Scientist: The target is a toxin from Methylococcaceae, possibly one domain of it: MSLPDVALILSPQAEEDFTDILQYTLNTWSEAQTYAYRAILDKALLAIQQYPQIGQVRPELSAAHRLFPAGHHIIVYRVKDNTVYVSRILHERMDITRHI

The starting minibinder is: SREREKLIEVLEEARDELLDLIDDLKEEYGLTDPQAKIMRDLVRAIADYYLSHAEEDEDEEELREQIRYARRLKETLKRQLRYMARVAAEENQ

Modelled complex:
């Protein structure tokens, strides 16, 4: 089984988004539900890393960002030089243009 | 409760239907085994999340809303899986 060739890097904002999402879930639901939700986020990030072109392109966003849904959130990322740069992990009801 | 049992049934049927769809898409679009695995893993993670909520939710009105949402979510995920299959097939060219 080969490892992914593409690196995936979370921006500082995306790392904070990830932490905030999980903290909110811990405060609101059980540890089991939080663990299950983290699995959605983890699997979505793996999918992007293994197939970076899978996210929907939004050319009206600066820097040609791609969007990939993960549960109630959307992973916003770009691909450059064989690396995925995750910019944000935003709630699906947010206005993405105001948070990029 | 009756609403919890119904929600679990709807979620399990949706999961199974989505997994069957991935098998169909794999054949239709010539997806590789790793490409299909990515899709199945994501569907299973999503299903596990909603099933864990169904097991722990005590509010009958919220459970009814979740049944309606689960049906809409299934249709949204079908569209997303078809899109993912098309993109994967284009990358295989």
């Amino acid at each position: 089984m080969s490892l992914p060739d593409v690196a995936l890097i979370l921006s500082p904002q995306a790392e904070e988004d990830f932490t905030d999402i999980l903290q909110y879930t811990l405060n609101t639901w059980s540890e089991a539900q939080t663990y299950a939700y983290r699995a959605i986020l983890d699997k979505a990030l793996l999918a992007i890393q293994q197939y970076p072109q899978i996210g929907q392109v939004r050319p009206e966003l600066s820097a040609a960002h791609r969007l990939f849904p993960a549960g109630h959130h959307i992973i916003v990322y770009r691909v450059k030089d064989n690396t995925v740069y995750v910019s944000r992990i935003l709630h699906e009801r947010m206005d993405i243009t105001r948070h990029i | 409760s009756r609403e919890r049992e119904k929600l679990i049934e709807v979620l399990e049927e949706a999961r199974d239907e989505l997994l069957d769809l991935i098998d169909d898409l794999k054949e239709e679009y010539g997806l590789t085994d790793p490409q299909a695995k990515i899709m199945r893993d994501l569907v299973r993670a999503i299903a596990d999340y909603y099933l864990s909520h169904a097991e722990e939710d005590e509010d009958e009105e919220e459970l009814r809303e979740q049944i309606r949402y689960a049906r809409r979510l299934k249709e949204t995920l079908k569209r997303q899986l078809r899109y993912m299959a098309r993109v994967a097939a284009e990358e295989n060219q």

All structures and binding effects here are computed predictions, not laboratory measurements.

In round one, what verdict would you give Y49->V? The binder's tyrosine, in helix 2, lies against target A36, Y37, I40 and H72.

Colleague: Very unfavourable; predicted binding drops sharply, so the start remains our reference. The variant has no reliable placement, probably because valine cannot cover the surface the ring spans.

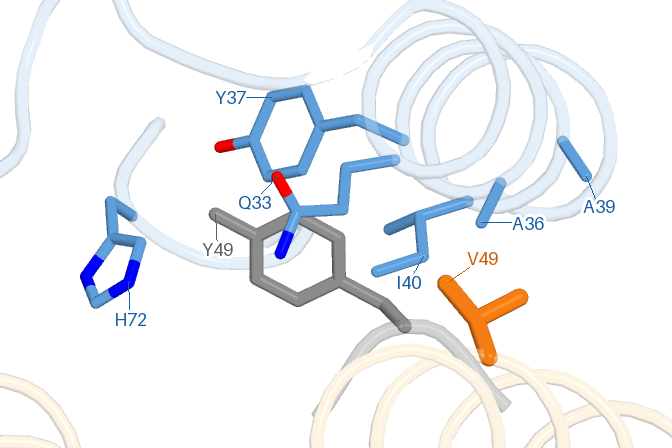
Y49->V near target A36, Y37, I40 and H72, with the old side chain gray, the new one orange and target residues blue. These views use one predicted model apiece and draw its polar contacts as dashes; the discussion ignores those that don't recur across predictions.

Scientist: Binder L42, in helix 2, touches target K43, A44 and F68. Does the L42->I variant lose affinity?

Colleague: Yes, predicted affinity falls. Isoleucine keeps only the K43 contact. Both side chains are hydrophobic, so branching nearer the backbone probably spoils the fit.

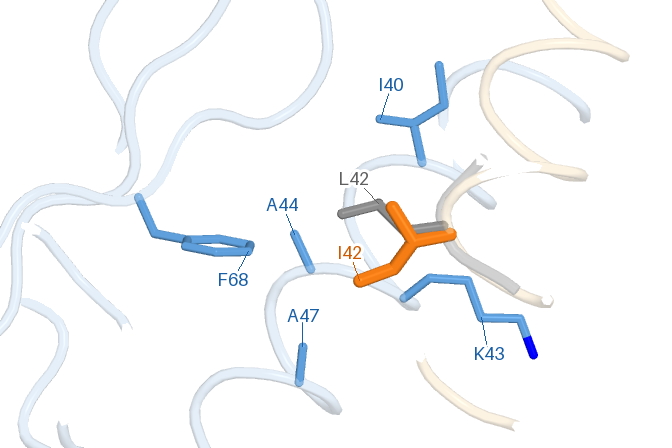
L42->I near target K43, A44 and F68.

Scientist: Binder Y83, in helix 3, rests on target Q56. Would you expect Y83->T to loosen the hold?

Colleague: No, the modelled hold is about the same, and the reference stays. Threonine meets target I54 instead, so this ring seems dispensable.

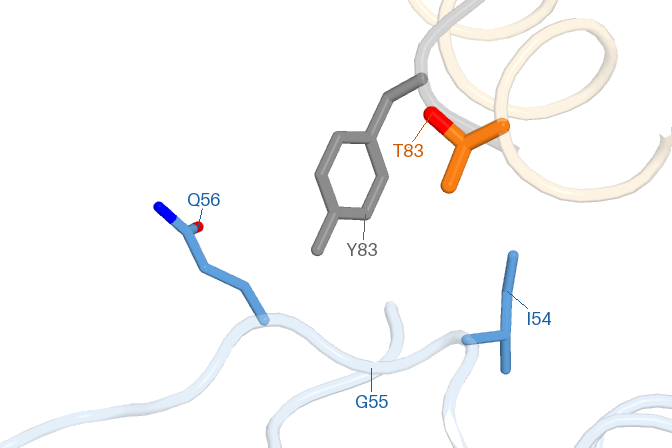
Y83->T near target I54, G55 and Q56.

Scientist: Binder D57 sits in a loop, with no lasting target contact. What is your verdict on D57->I?

Colleague: Favourable; predicted binding rises, and this becomes the reference. Isoleucine makes no lasting contact either, but binder S52 and the Y49 backbone now hydrogen-bond to target Q33, which Y49 also lies against. The benefit looks indirect, perhaps from the loop repositioning the end of helix 2.

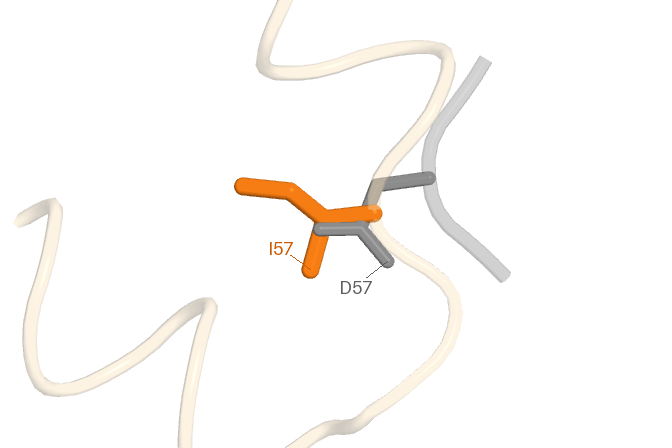
D57->I, with no target residue close enough to draw.

Scientist: In this reference, binder H53 in helix 2 touches target W29 and Q33, hydrogen-bonding to the latter. Does H53->S cost affinity?

Colleague: No, predicted affinity is roughly preserved, though the edit is not kept. Serine loses the packing but bonds to Q33 through its backbone, which may be enough.

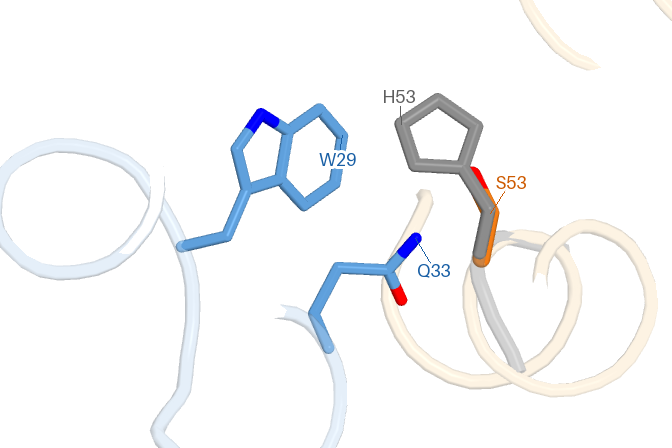
H53->S near target W29 and Q33.

Scientist: Binder A45, in helix 2, nestles against target A39 and I40. Would A45->S loosen the hold?

Colleague: No, the computed hold hardly changes, and alanine stays. Serine touches the same pair, presumably because it is nearly as small.

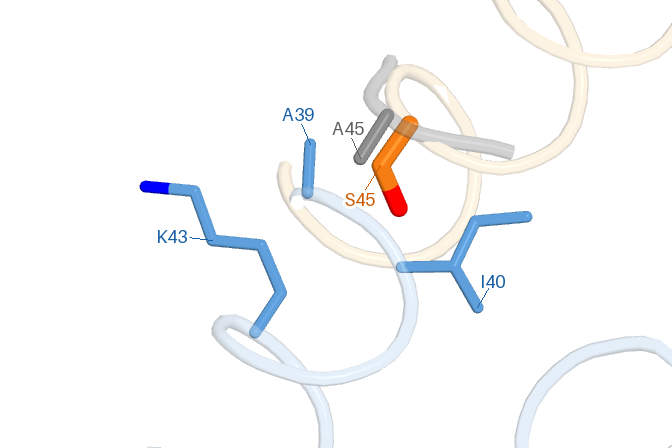
A45->S near target A39, I40 and K43.

Scientist: Binder Y49 now contacts target Q33, A36, Y37 and I40. What verdict does Y49->V get with I57 in place?

Colleague: Strongly unfavourable again; predicted binding plunges, with no dependable bound arrangement. The loop edit apparently cannot make up for the missing ring.

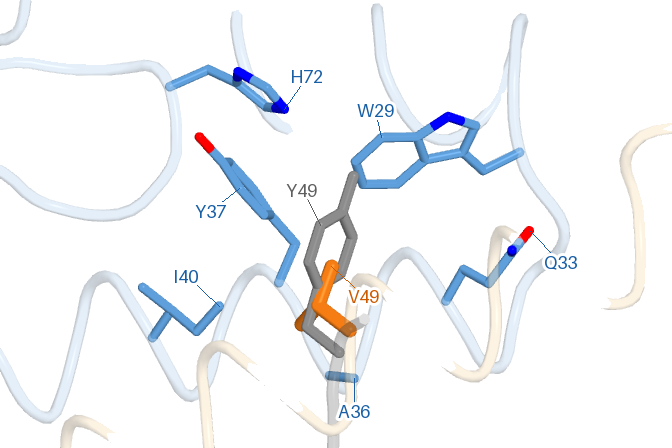
Y49->V near target Q33, A36, Y37 and I40.

Scientist: Binder M84, in helix 3, leans on target I54. Does M84->G lose affinity?

Colleague: Yes, computed affinity is lower. Glycine only grazes I54. Binder E91 gains contact with target Q53, but binder D41 loses its salt bridge to target K43, and binder A88 leaves target Y51. Glycine removes hydrophobic bulk and may also make the helix less stable.

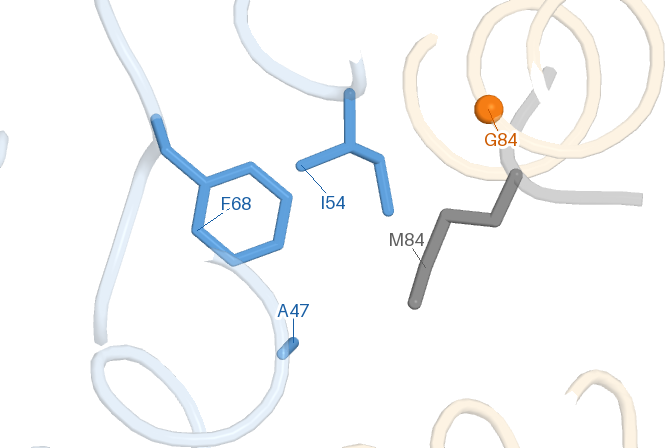
M84->G near target A47, I54 and F68.

Scientist: Binder D41, in helix 2, both touches target K43 and forms that salt bridge. Would D41->Y loosen the hold?

Colleague: Yes, the predicted hold loosens. Tyrosine still touches the lysine but cannot pair with its charge, the likely cause. Binder I38 picks up target L46, while binder Y83 and A88 lose target I54 and Y51, respectively.

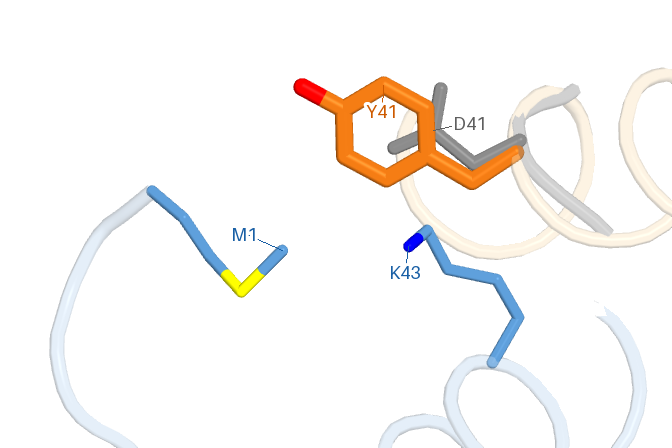
D41->Y near target M1 and K43.

Scientist: Binder Q80, in helix 3, lies on F68 in a target strand. How do you judge Q80->E?

Colleague: Very unfavourable; modelled binding falls steeply, and the binder's position becomes uncertain. Glutamate has almost the same shape, so the trouble is probably a negative charge against a hydrophobic surface.

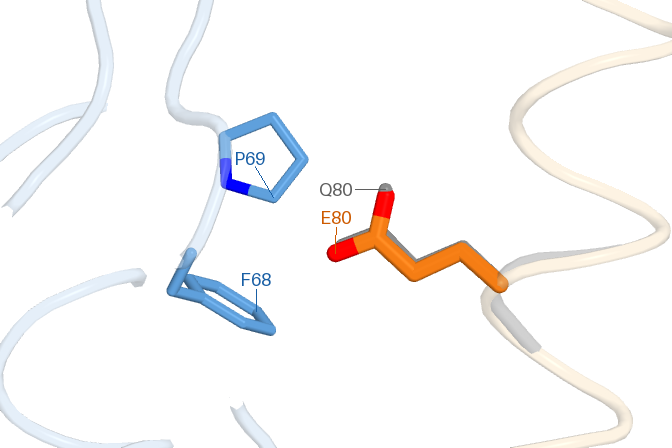
Q80->E laid onto the earlier design's pose, near target F68 and P69.

Scientist: Back at binder Y49, against target Q33, A36, Y37 and I40, does Y49->N lose affinity?

Colleague: Yes, the predicted loss is large, and no trustworthy complex emerges. Asparagine can form hydrogen bonds, but that seems no substitute for a broad aromatic face.

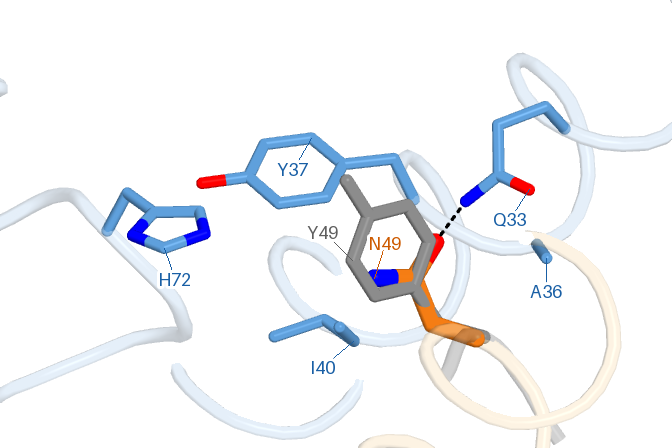
Y49->N near target Q33, A36, Y37 and I40.

Scientist: Binder E56, ending helix 2, touches target W29 and Q33 and hydrogen-bonds to target S30. Would E56->M loosen the hold?

Colleague: No, the expected hold is similar, and the reference stands. Methionine lies against all three without the hydrogen bond, so packing may compensate for it.

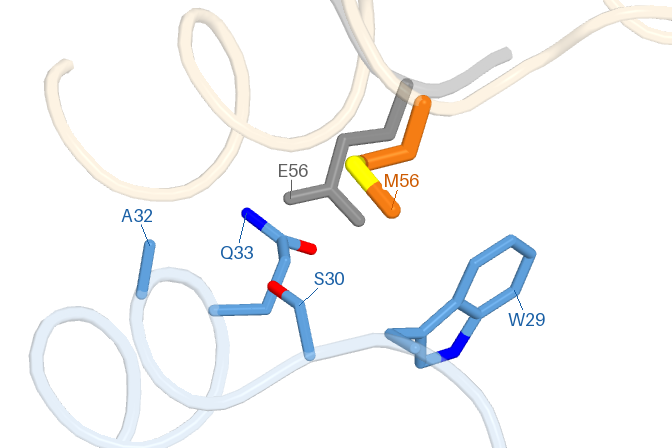
E56->M near target W29, S30 and Q33.

Scientist: What verdict would you give Y49->D, replacing the ring that covers target Q33, A36, Y37 and I40?

Colleague: Very unfavourable; computed binding is far weaker, with no convincing placement. Aspartate adds a charge, but valine and asparagine also fare badly, so losing the ring is the likeliest shared cause.

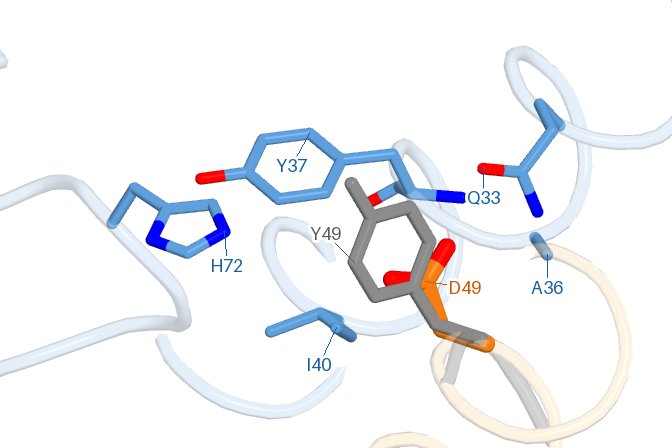
Y49->D laid onto the earlier design's pose, near target Q33, A36, Y37 and I40.

Scientist: Does E56->K, replacing the glutamate that meets target W29, S30 and Q33, lose affinity?

Colleague: Yes, predicted affinity drops greatly. Lysine touches only target Q33, which loses its packing with binder Y49 and H53 and its bond to the Y49 backbone. Since methionine manages without the S30 bond or a negative charge, lysine's positive charge is the likelier problem.

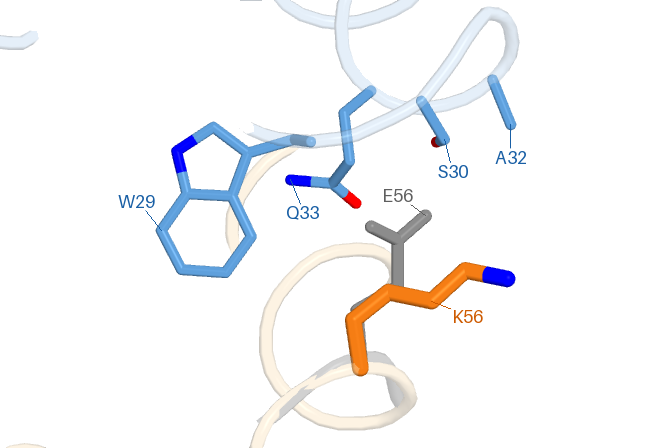
E56->K near target W29, S30 and Q33.

Scientist: Binder P34, early in helix 2, just brushes target Q50 and Y51. Would P34->I loosen the hold?

Colleague: No, the modelled hold is essentially unchanged, and proline stays. Isoleucine reaches target M1, but a contact with the chain's tip probably adds little.

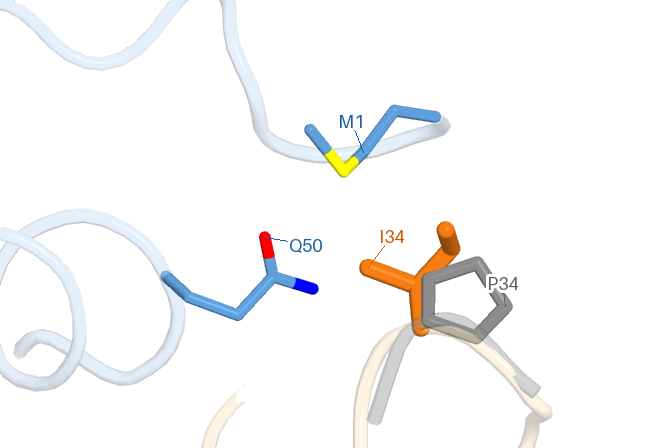
P34->I near target M1 and Q50.

Scientist: Binder A88, in helix 3, touches target Y51. What is the verdict on A88->F?

Colleague: Favourable; predicted binding goes up, and F88 joins I57 in the reference. The ring reaches both Y51 and I54, probably covering more of this hydrophobic patch on the target loop. Binder Q80 gains target P69, and binder Y83 shifts from target I54 to Q56. Binder K37 also nears target K43, a possible repulsion.

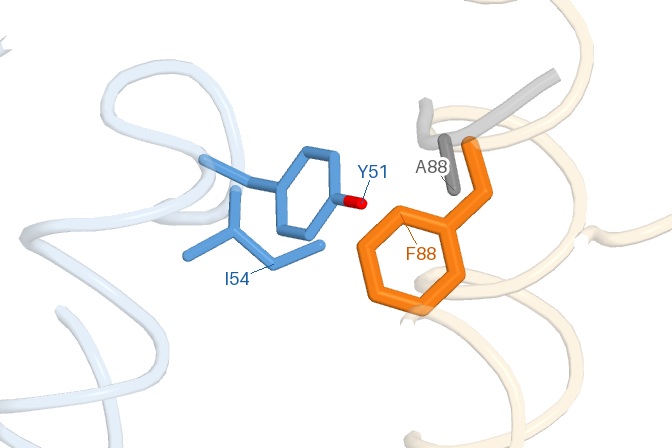
A88->F near target Y51 and I54.

Scientist: Binder E56 still touches target W29 and Q33 and bonds to S30. Does E56->H lose affinity?

Colleague: No, expected affinity is about level, and glutamate stays. Histidine touches all three and keeps the hydrogen bond. Being mostly uncharged, it may avoid lysine's difficulty.

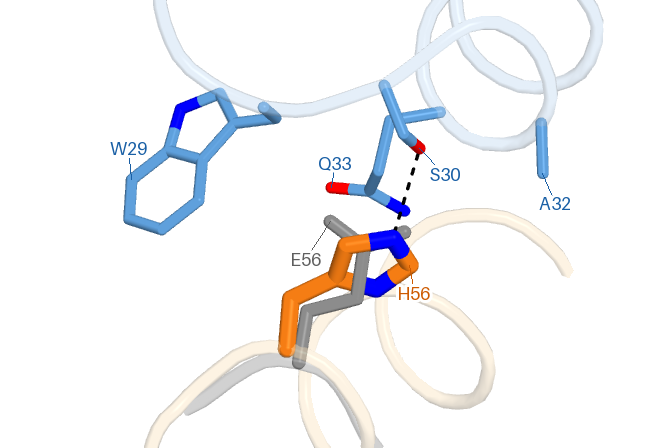
E56->H near target W29, S30 and Q33.

Scientist: Binder Y69, in helix 3, rests against target H72. Would Y69->A loosen the hold?

Colleague: No, the predicted hold is much the same, so the reference stands. Alanine has no persistent target contact, suggesting this ring contributes little.

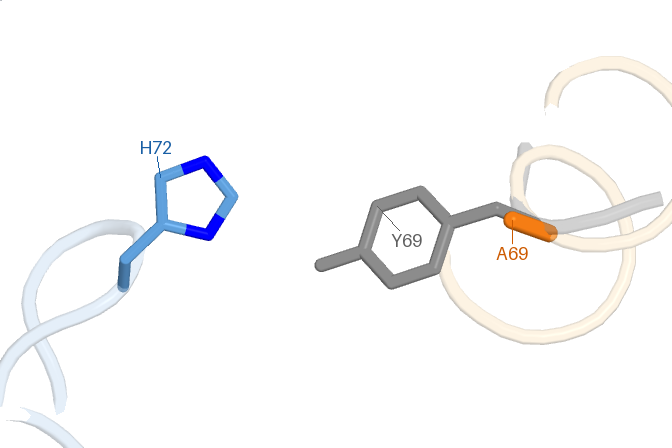
Y69->A near target H72.

Scientist: Which design ranks best overall?

Colleague: The one carrying D57->I and A88->F, predicted to bind far better than the start, with a confidently modelled interface: SREREKLIEVLEEARDELLDLIDDLKEEYGLTDPQAKIMRDLVRAIADYYLSHAEEIEDEEELREQIRYARRLKETLKRQLRYMARVFAEENQ

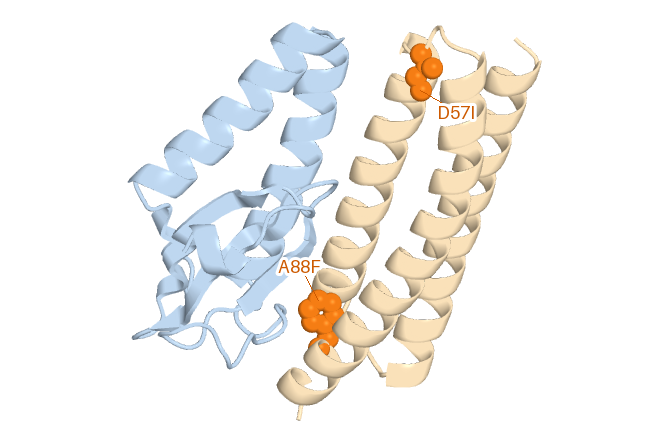
The final complex, with the target pale blue, the binder pale orange and the side chains changed by D57->I and A88->F as orange spheres.

Scientist: What does this target want from a binder?

Colleague: Along binder helix 2, the predictions favour a large aromatic at 49, over target A36, Y37 and I40. They also favour leucine at 42, reaching target A44 and F68, and an acid at 41 to pair with target K43. Small side chains suit 45, and 56 accepts glutamate, methionine or histidine. In the adjoining loop, they prefer isoleucine to aspartate at 57, apparently indirectly.

On helix 3, they favour neutral glutamine at 80, by target F68 and P69, and hydrophobic bulk at 84 and 88, over target Y51, I54 and F68. Binder positions 34, 53, 69 and 83 each tolerate the one replacement tried. The predictions argue against small side chains at 49, glutamate at 80 and lysine at 56 above all, and also against isoleucine at 42, tyrosine at 41 and glycine at 84.